Engineer: The target is a histidine-containing phosphotransfer (HPt) domain protein from Glaciimonas: MNQANSYIYIDPLVLFNATGGDIESFRSLSHTFLEIAPPMFERLKTAILVGDAKLIGREIHSFRGTTALVGAIQLTSSLVELEQLVQDQGVSYLAQHIGKLWLLFCLVTQEVKDSIMYFQGDLG

The starting design is a 66-residue minibinder: NSDDDDEEERSSILAQIEGARAFIVALREMLEEAGDDEERAKELRRLLREFERALKILKDRLAELQ

The two are predicted to dock like this:
Amino acid sequence: MNQANSYIYIDPLVLFNATGGDIESFRSLSHTFLEIAPPMFERLKTAILVGDAKLIGREIHSFRGTTALVGAIQLTSSLVELEQLVQDQGVSYLAQHIGKLWLLFCLVTQEVKDSIMYFQGDLG
Amino acid sequence: NSDDDDEEERSSILAQIEGARAFIVALREMLEEAGDDEERAKELRRLLREFERALKILKDRLAELQ
Repeated sequence: MNQANSYIYIDPLVLFNATGGDIESFRSLSHTFLEIAPPMFERLKTAILVGDAKLIGREIHSFRGTTALVGAIQLTSSLVELEQLVQDQGVSYLAQHIGKLWLLFCLVTQEVKDSIMYFQGDLG
Repeated sequence: NSDDDDEEERSSILAQIEGARAFIVALREMLEEAGDDEERAKELRRLLREFERALKILKDRLAELQ
């Protein structure tokens, strides 16, 4: 059955459609997200803690592209809001957002893991 | 079929293209970092091909909207 509507933090159809509907490619790209995205989050976190506005902007841009590809609308929107906050208010209050971003990222990551298992069609 | 639906779809595909490019950049960096680990390098090259294919699919979809 189609479970795309049972996900809260991702839309797996976004990535599935980007693969041309190829389940093996969807699985490969989803696993790649799970490998690459955590270091991207850590680089963004480090940039925020250092307070380097230019670095923060670059890391937000990279990270939100990857979150968009897995259909993580809430996390992507939060990153866009963070980027606007840097432009409007500078870097002084960004660290207080790290916890919320981490929570959203963990939820997204778990749903990506769930989507890989569902699209395998083999859950023992 | 509204103009808003087409613009929203185009914007979404552009974001997905940027995502695929970000994966490709990250994979190339990981490939450089893999050094002598030929098993990891082989897997990274395979993944690069997969994301390049996804990028082509997304670009073709974007072209169909224009």

Where do they meet?

Analyst: The binder's two helices lie across a largely helical target surface that includes Ala18, Leu29, Thr32, Ile36 and Leu69. All structures and binding effects here are computed, not measured.

Engineer: Binder Glu50, on helix 2, hydrogen-bonds to target Ser25. Does Glu50 to Lys strengthen the hold?

Analyst: No, predicted binding gets weaker, and no reliable pose emerges. Lysine probably cannot replace the carboxylate as a hydrogen-bond acceptor.

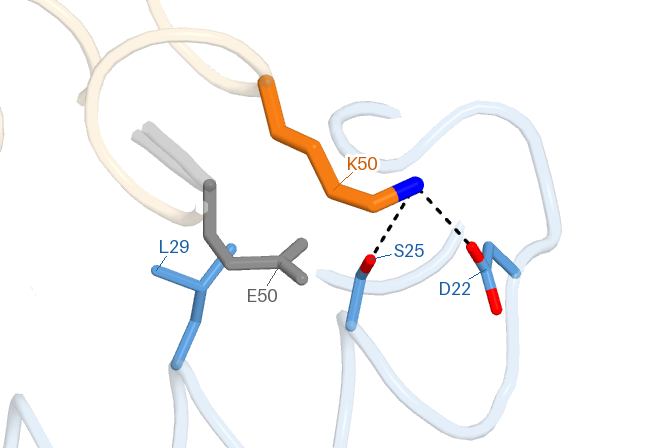
Glu50 to Lys near target Asp22, Ser25 and Leu29, with the old side chain gray, the new orange and target residues blue. Each close-up shows one of several predicted models, with close polar atoms joined by dashes; the description keeps to bonds found in a majority of the models.

Engineer: Binder Phe23, on helix 1, touches target Thr32, Phe33, Ile36, Thr66 and Leu69. Tell me if Phe23 to Tyr compromises binding.

Analyst: Yes, modelled binding is compromised. Tyrosine keeps those partners except Ile36, and its hydroxyl may suit this mostly nonpolar patch poorly.

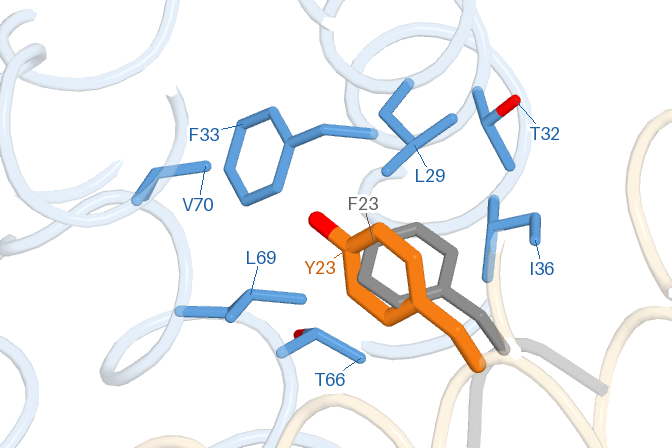
Phe23 to Tyr among target Thr32, Phe33, Ile36, Thr66 and Leu69.

Engineer: Binder Leu58, on helix 2, rests against target Ala18. Does Leu58 to Arg disrupt association?

Analyst: Yes, predicted association is severely disrupted, with no dependable pose. A long, charged side chain likely makes a poor partner for alanine's methyl group.

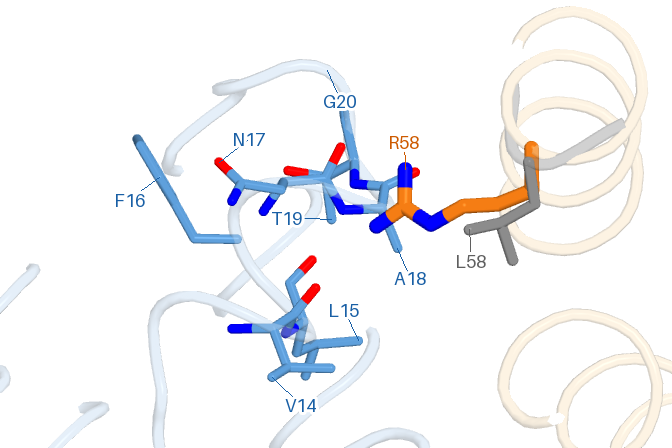
Leu58 to Arg, overlaid on the earlier pose, near target Val14, Asn17 and Ala18.

Engineer: At those same two nonpolar contacts, do Phe23 to Asn and Leu58 to Val together strengthen the hold?

Analyst: No, computed binding gets much weaker, and the binder's placement is uncertain. Both edits remove hydrophobic surface, so either could be responsible.

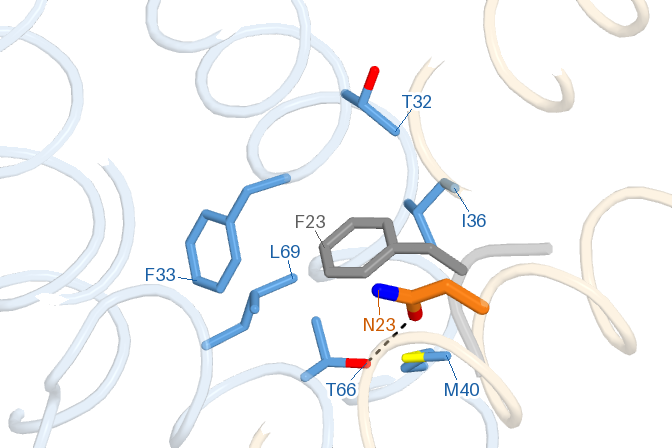
Phe23 to Asn near target Thr32, Ile36 and Thr66.

Engineer: Binder Ala15, on helix 1, only grazes target Gly65 and Ala68. Tell me if Ala15 to Phe compromises binding.

Analyst: It doesn't; it strengthens predicted binding, and this design becomes the incumbent. The ring lies against target Arg64, Ala68, Thr76 and Val80, apparently covering surface beyond alanine's reach. Binder Glu18 also gains a salt bridge to target Arg64, and binder Ala22 meets target Ser62.

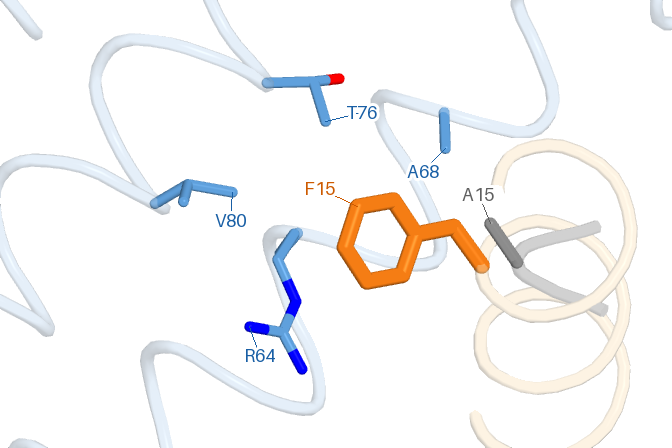
Ala15 to Phe with target Arg64, Ala68, Thr76 and Val80.

Engineer: Binder Phe23 still sits in the patch around target Ile36, while Leu47, on helix 2, touches target Ser28. Do Phe23 to Gln and Leu47 to Met disrupt association?

Analyst: Yes, modelled association suffers badly, leaving no trustworthy pose. An amide in that nonpolar patch is a plausible cause, but methionine's share cannot be separated.

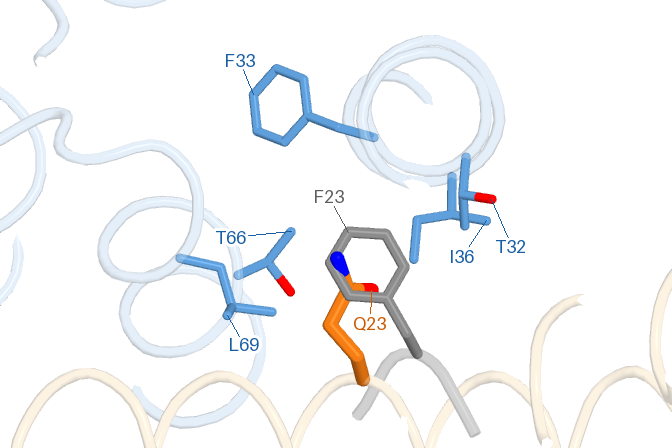
Phe23 to Gln near target Phe33, Ile36 and Leu69.

Engineer: Binder Phe15 covers the patch around target Val80, and neighboring Gln16 touches target Val14, Ala68 and Leu69. Do Phe15 to Asp and Gln16 to Val strengthen the hold?

Analyst: No, binding is expected to be far weaker, with no clear placement. Aspartate gives up the ring, while valine is shorter than glutamine and less favorable in helices. Both may contribute.

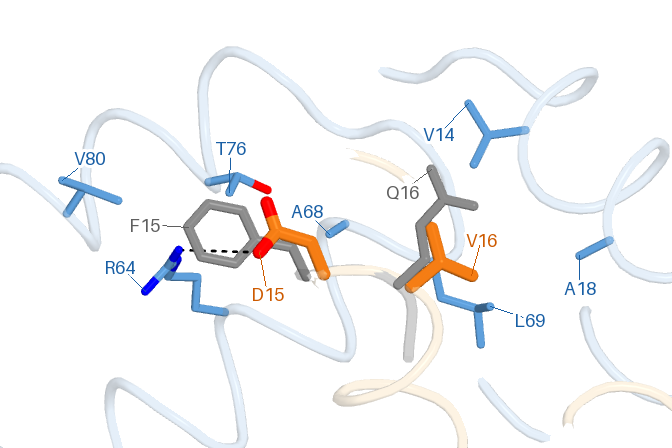
Phe15 to Asp and Gln16 to Val near target Val14, Arg64, Leu69 and Val80.

Engineer: Binder Glu18, on helix 1, pairs with target Arg64. Tell me if Glu18 to Lys compromises binding.

Analyst: Yes, predicted binding is heavily compromised, and the pose is unresolved. Reversing the charge probably turns attraction to the arginine into repulsion.

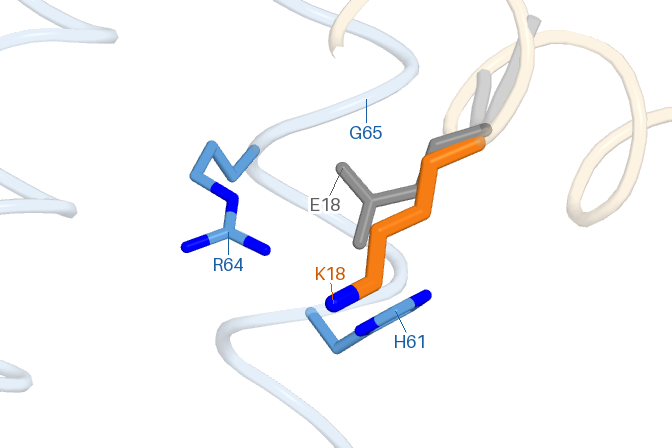
Glu18 to Lys, overlaid on the earlier pose, near target His61, Arg64 and Gly65.

Engineer: Binder Phe51, on helix 2, presses against target Leu29 and Thr32. Does Phe51 to Leu disrupt association?

Analyst: Yes, computed association falls sharply, without a convincing pose. Leucine is also hydrophobic, which suggests that the ring's size or flat shape matters.

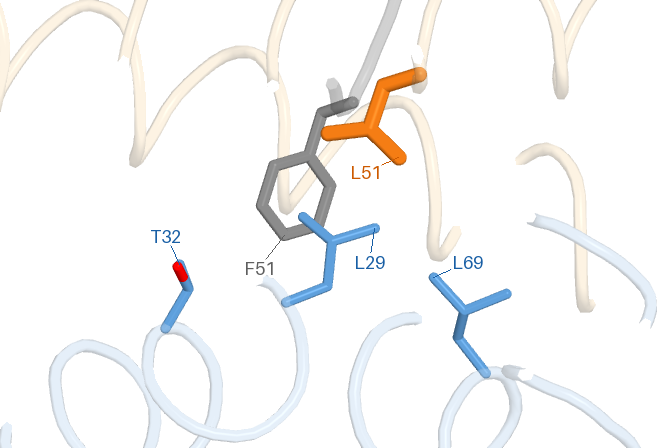
Phe51 to Leu with target Leu29, Thr32 and Leu69.

Engineer: Binder Phe23 spans target Thr32, Phe33, Ile36, Thr66 and Leu69. Does Phe23 to Ile strengthen the hold?

Analyst: Yes, it strengthens modelled binding, and Ile23 joins Phe15 in the incumbent. Isoleucine contacts only target Thr66 here, so the contacts don't explain the gain. Perhaps a more compact hydrophobic group lets the helices settle better.

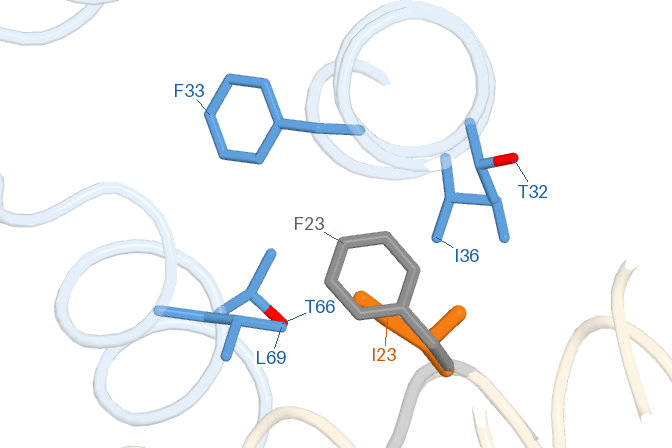
Phe23 to Ile among target Thr32, Ile36, Thr66 and Leu69.

Engineer: With binder Ile23 against target Thr66, tell me if Ile23 to Ala compromises binding.

Analyst: Yes, the predicted loss is large. Alanine just brushes target Ile36, and binder Leu27 and Met30 lose their contacts with that residue. The position seems to need enough nonpolar bulk to support the packing around it.

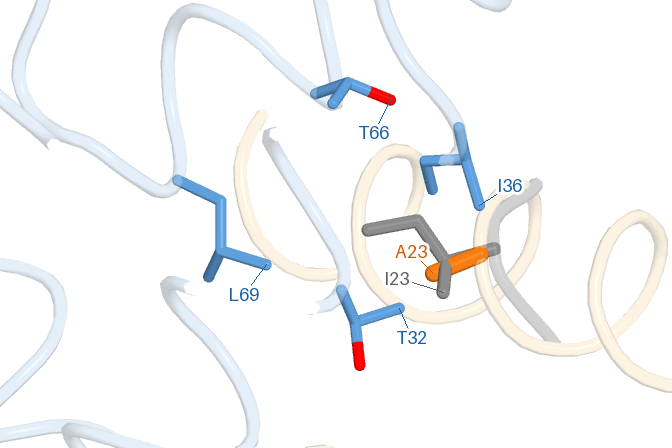
Ile23 to Ala near target Thr32, Ile36, Thr66 and Leu69.

Engineer: Binder Ser12, on helix 1, has no consistent partner, and Glu50 now lies against target Leu29. Do Ser12 to Met and Glu50 to Leu disrupt association?

Analyst: No, computed association is promoted, and both edits enter the incumbent. Leu50 fits against target Ser25 and Leu29, while Met12 only skims target Ala68. Leucine meeting leucine is a plausible explanation, though this design isolates neither edit.

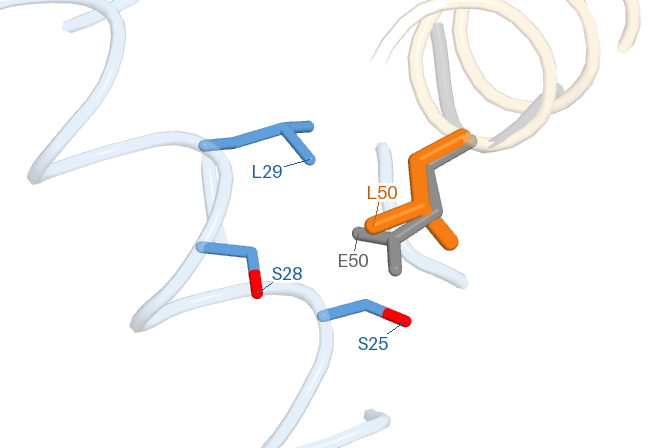
Glu50 to Leu with target Ser25, Ser28 and Leu29.

Engineer: Starting from that contact with target Ser25 and Leu29, does binder Leu50 to Phe strengthen the hold?

Analyst: No, predicted binding gets much weaker, with no settled pose. The rigid ring may be too bulky for this spot.

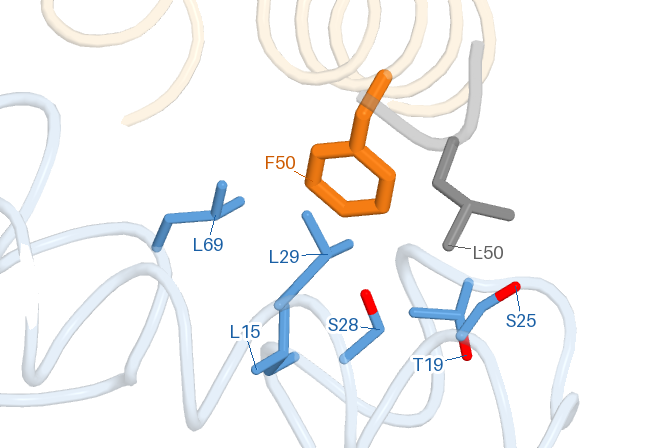
Leu50 to Phe near target Thr19, Ser25 and Leu29.

Engineer: At the same contact, tell me if Leu50 to Asn compromises binding.

Analyst: Yes, modelled binding is badly compromised, and placement is unreliable. Asparagine is near leucine in size but polar, so it probably cannot supply the same packing against target Leu29.

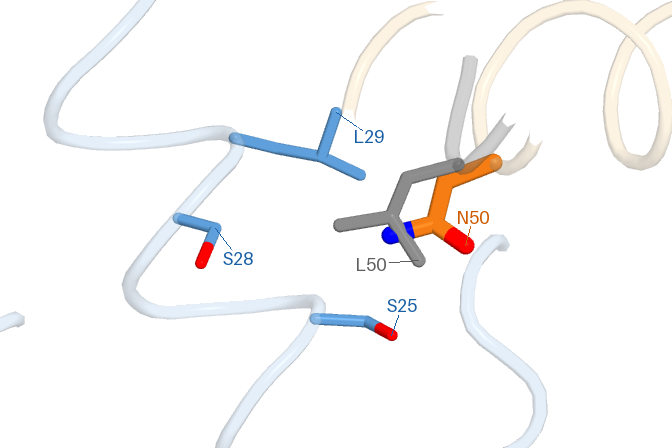
Leu50 to Asn with target Ser25, Ser28 and Leu29.

Engineer: Binder Glu18 bridges to target Arg64, while Glu52, on helix 2, makes no lasting target contact. Do Glu18 to Asp and Glu52 to Lys disrupt association?

Analyst: No, predicted association is about the same, and the incumbent stays. Asp18 gives up the salt bridge but touches and hydrogen-bonds to target His61, which may compensate. Lys52 finds no regular partner either.

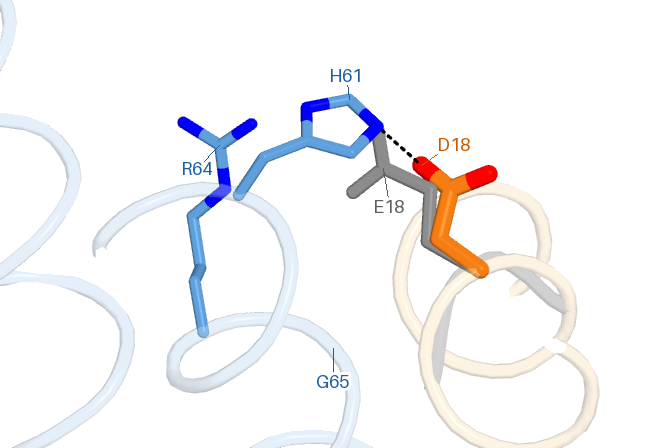
Glu18 to Asp with target His61, Arg64 and Gly65.

Engineer: Binder Leu50 remains against target Ser25 and Leu29. Does Leu50 to Tyr strengthen the hold?

Analyst: No, computed binding is far weaker, with no credible pose. As with phenylalanine, the aromatic ring may crowd the site.

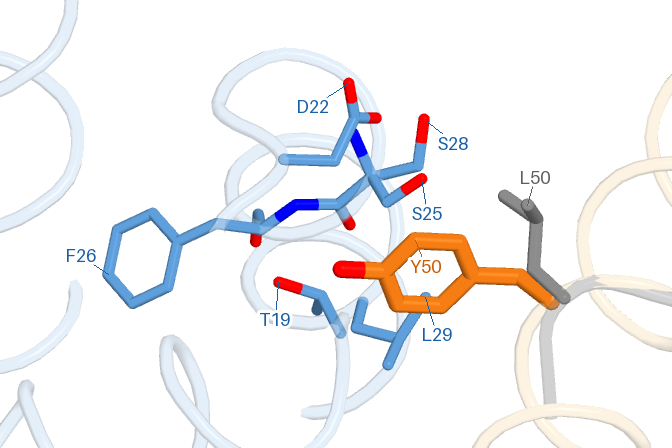
Leu50 to Tyr, overlaid on the earlier pose, near target Ser25, Phe26 and Leu29.

Engineer: Binder Ile57, on helix 2, leans on target Ala18 and Thr19. Tell me if Ile57 to Gln compromises binding.

Analyst: Yes, binding is expected to weaken. Glutamine makes only glancing contact with target Asn17 through Gly20, probably because its amide covers the methyl groups there less well.

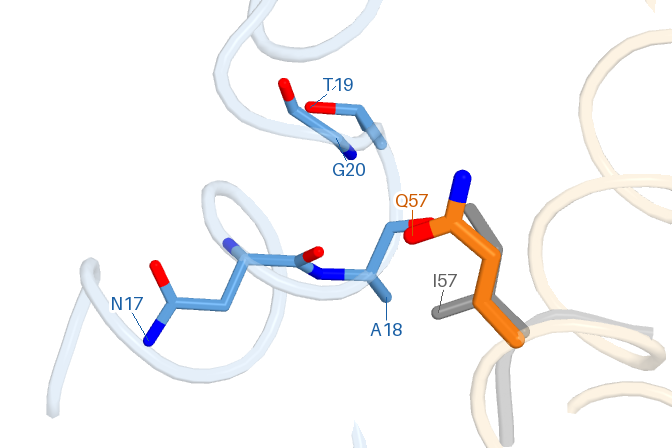
Ile57 to Gln with target Asn17, Ala18, Thr19 and Gly20.

Engineer: Which design is best overall?

Analyst: The incumbent, carrying Ser12 to Met, Ala15 to Phe, Phe23 to Ile and Glu50 to Leu. It is predicted to bind far better than the start, with a confidently modelled interface. Its sequence is: NSDDDDEEERSMILFQIEGARAIIVALREMLEEAGDDEERAKELRRLLRLFERALKILKDRLAELQ

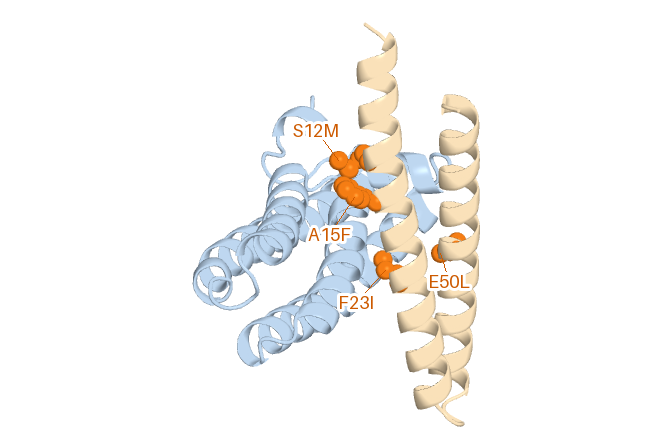
The final complex, with the target pale blue, the binder pale orange and side chains that differ from the start as orange spheres.

Engineer: What does this target want from a binder?

Analyst: The predictions favor hydrophobic side chains sized to each patch. On binder helix 1, that means an aromatic ring at 15, against target Arg64, Thr76 and Val80, and isoleucine at 23, which in the final model joins binder Ala26, Leu27 and Met30 around target Ile36. On helix 2, they favor Leu50 and Phe51 over target Leu29, and Ile57 and Leu58 over target Ala18.

They also favor an acid at binder position 18, facing target Arg64 or His61. The final model pairs binder Arg40 with target Glu35 and binder Arg46 with target Ser28, though no edit tests those links.

In the binder, the predictions argue against lysine at 18, alanine or tyrosine at 23, aromatic rings, asparagine or lysine at 50, shrinking Phe51 to leucine, and polar or charged replacements at 57 and 58.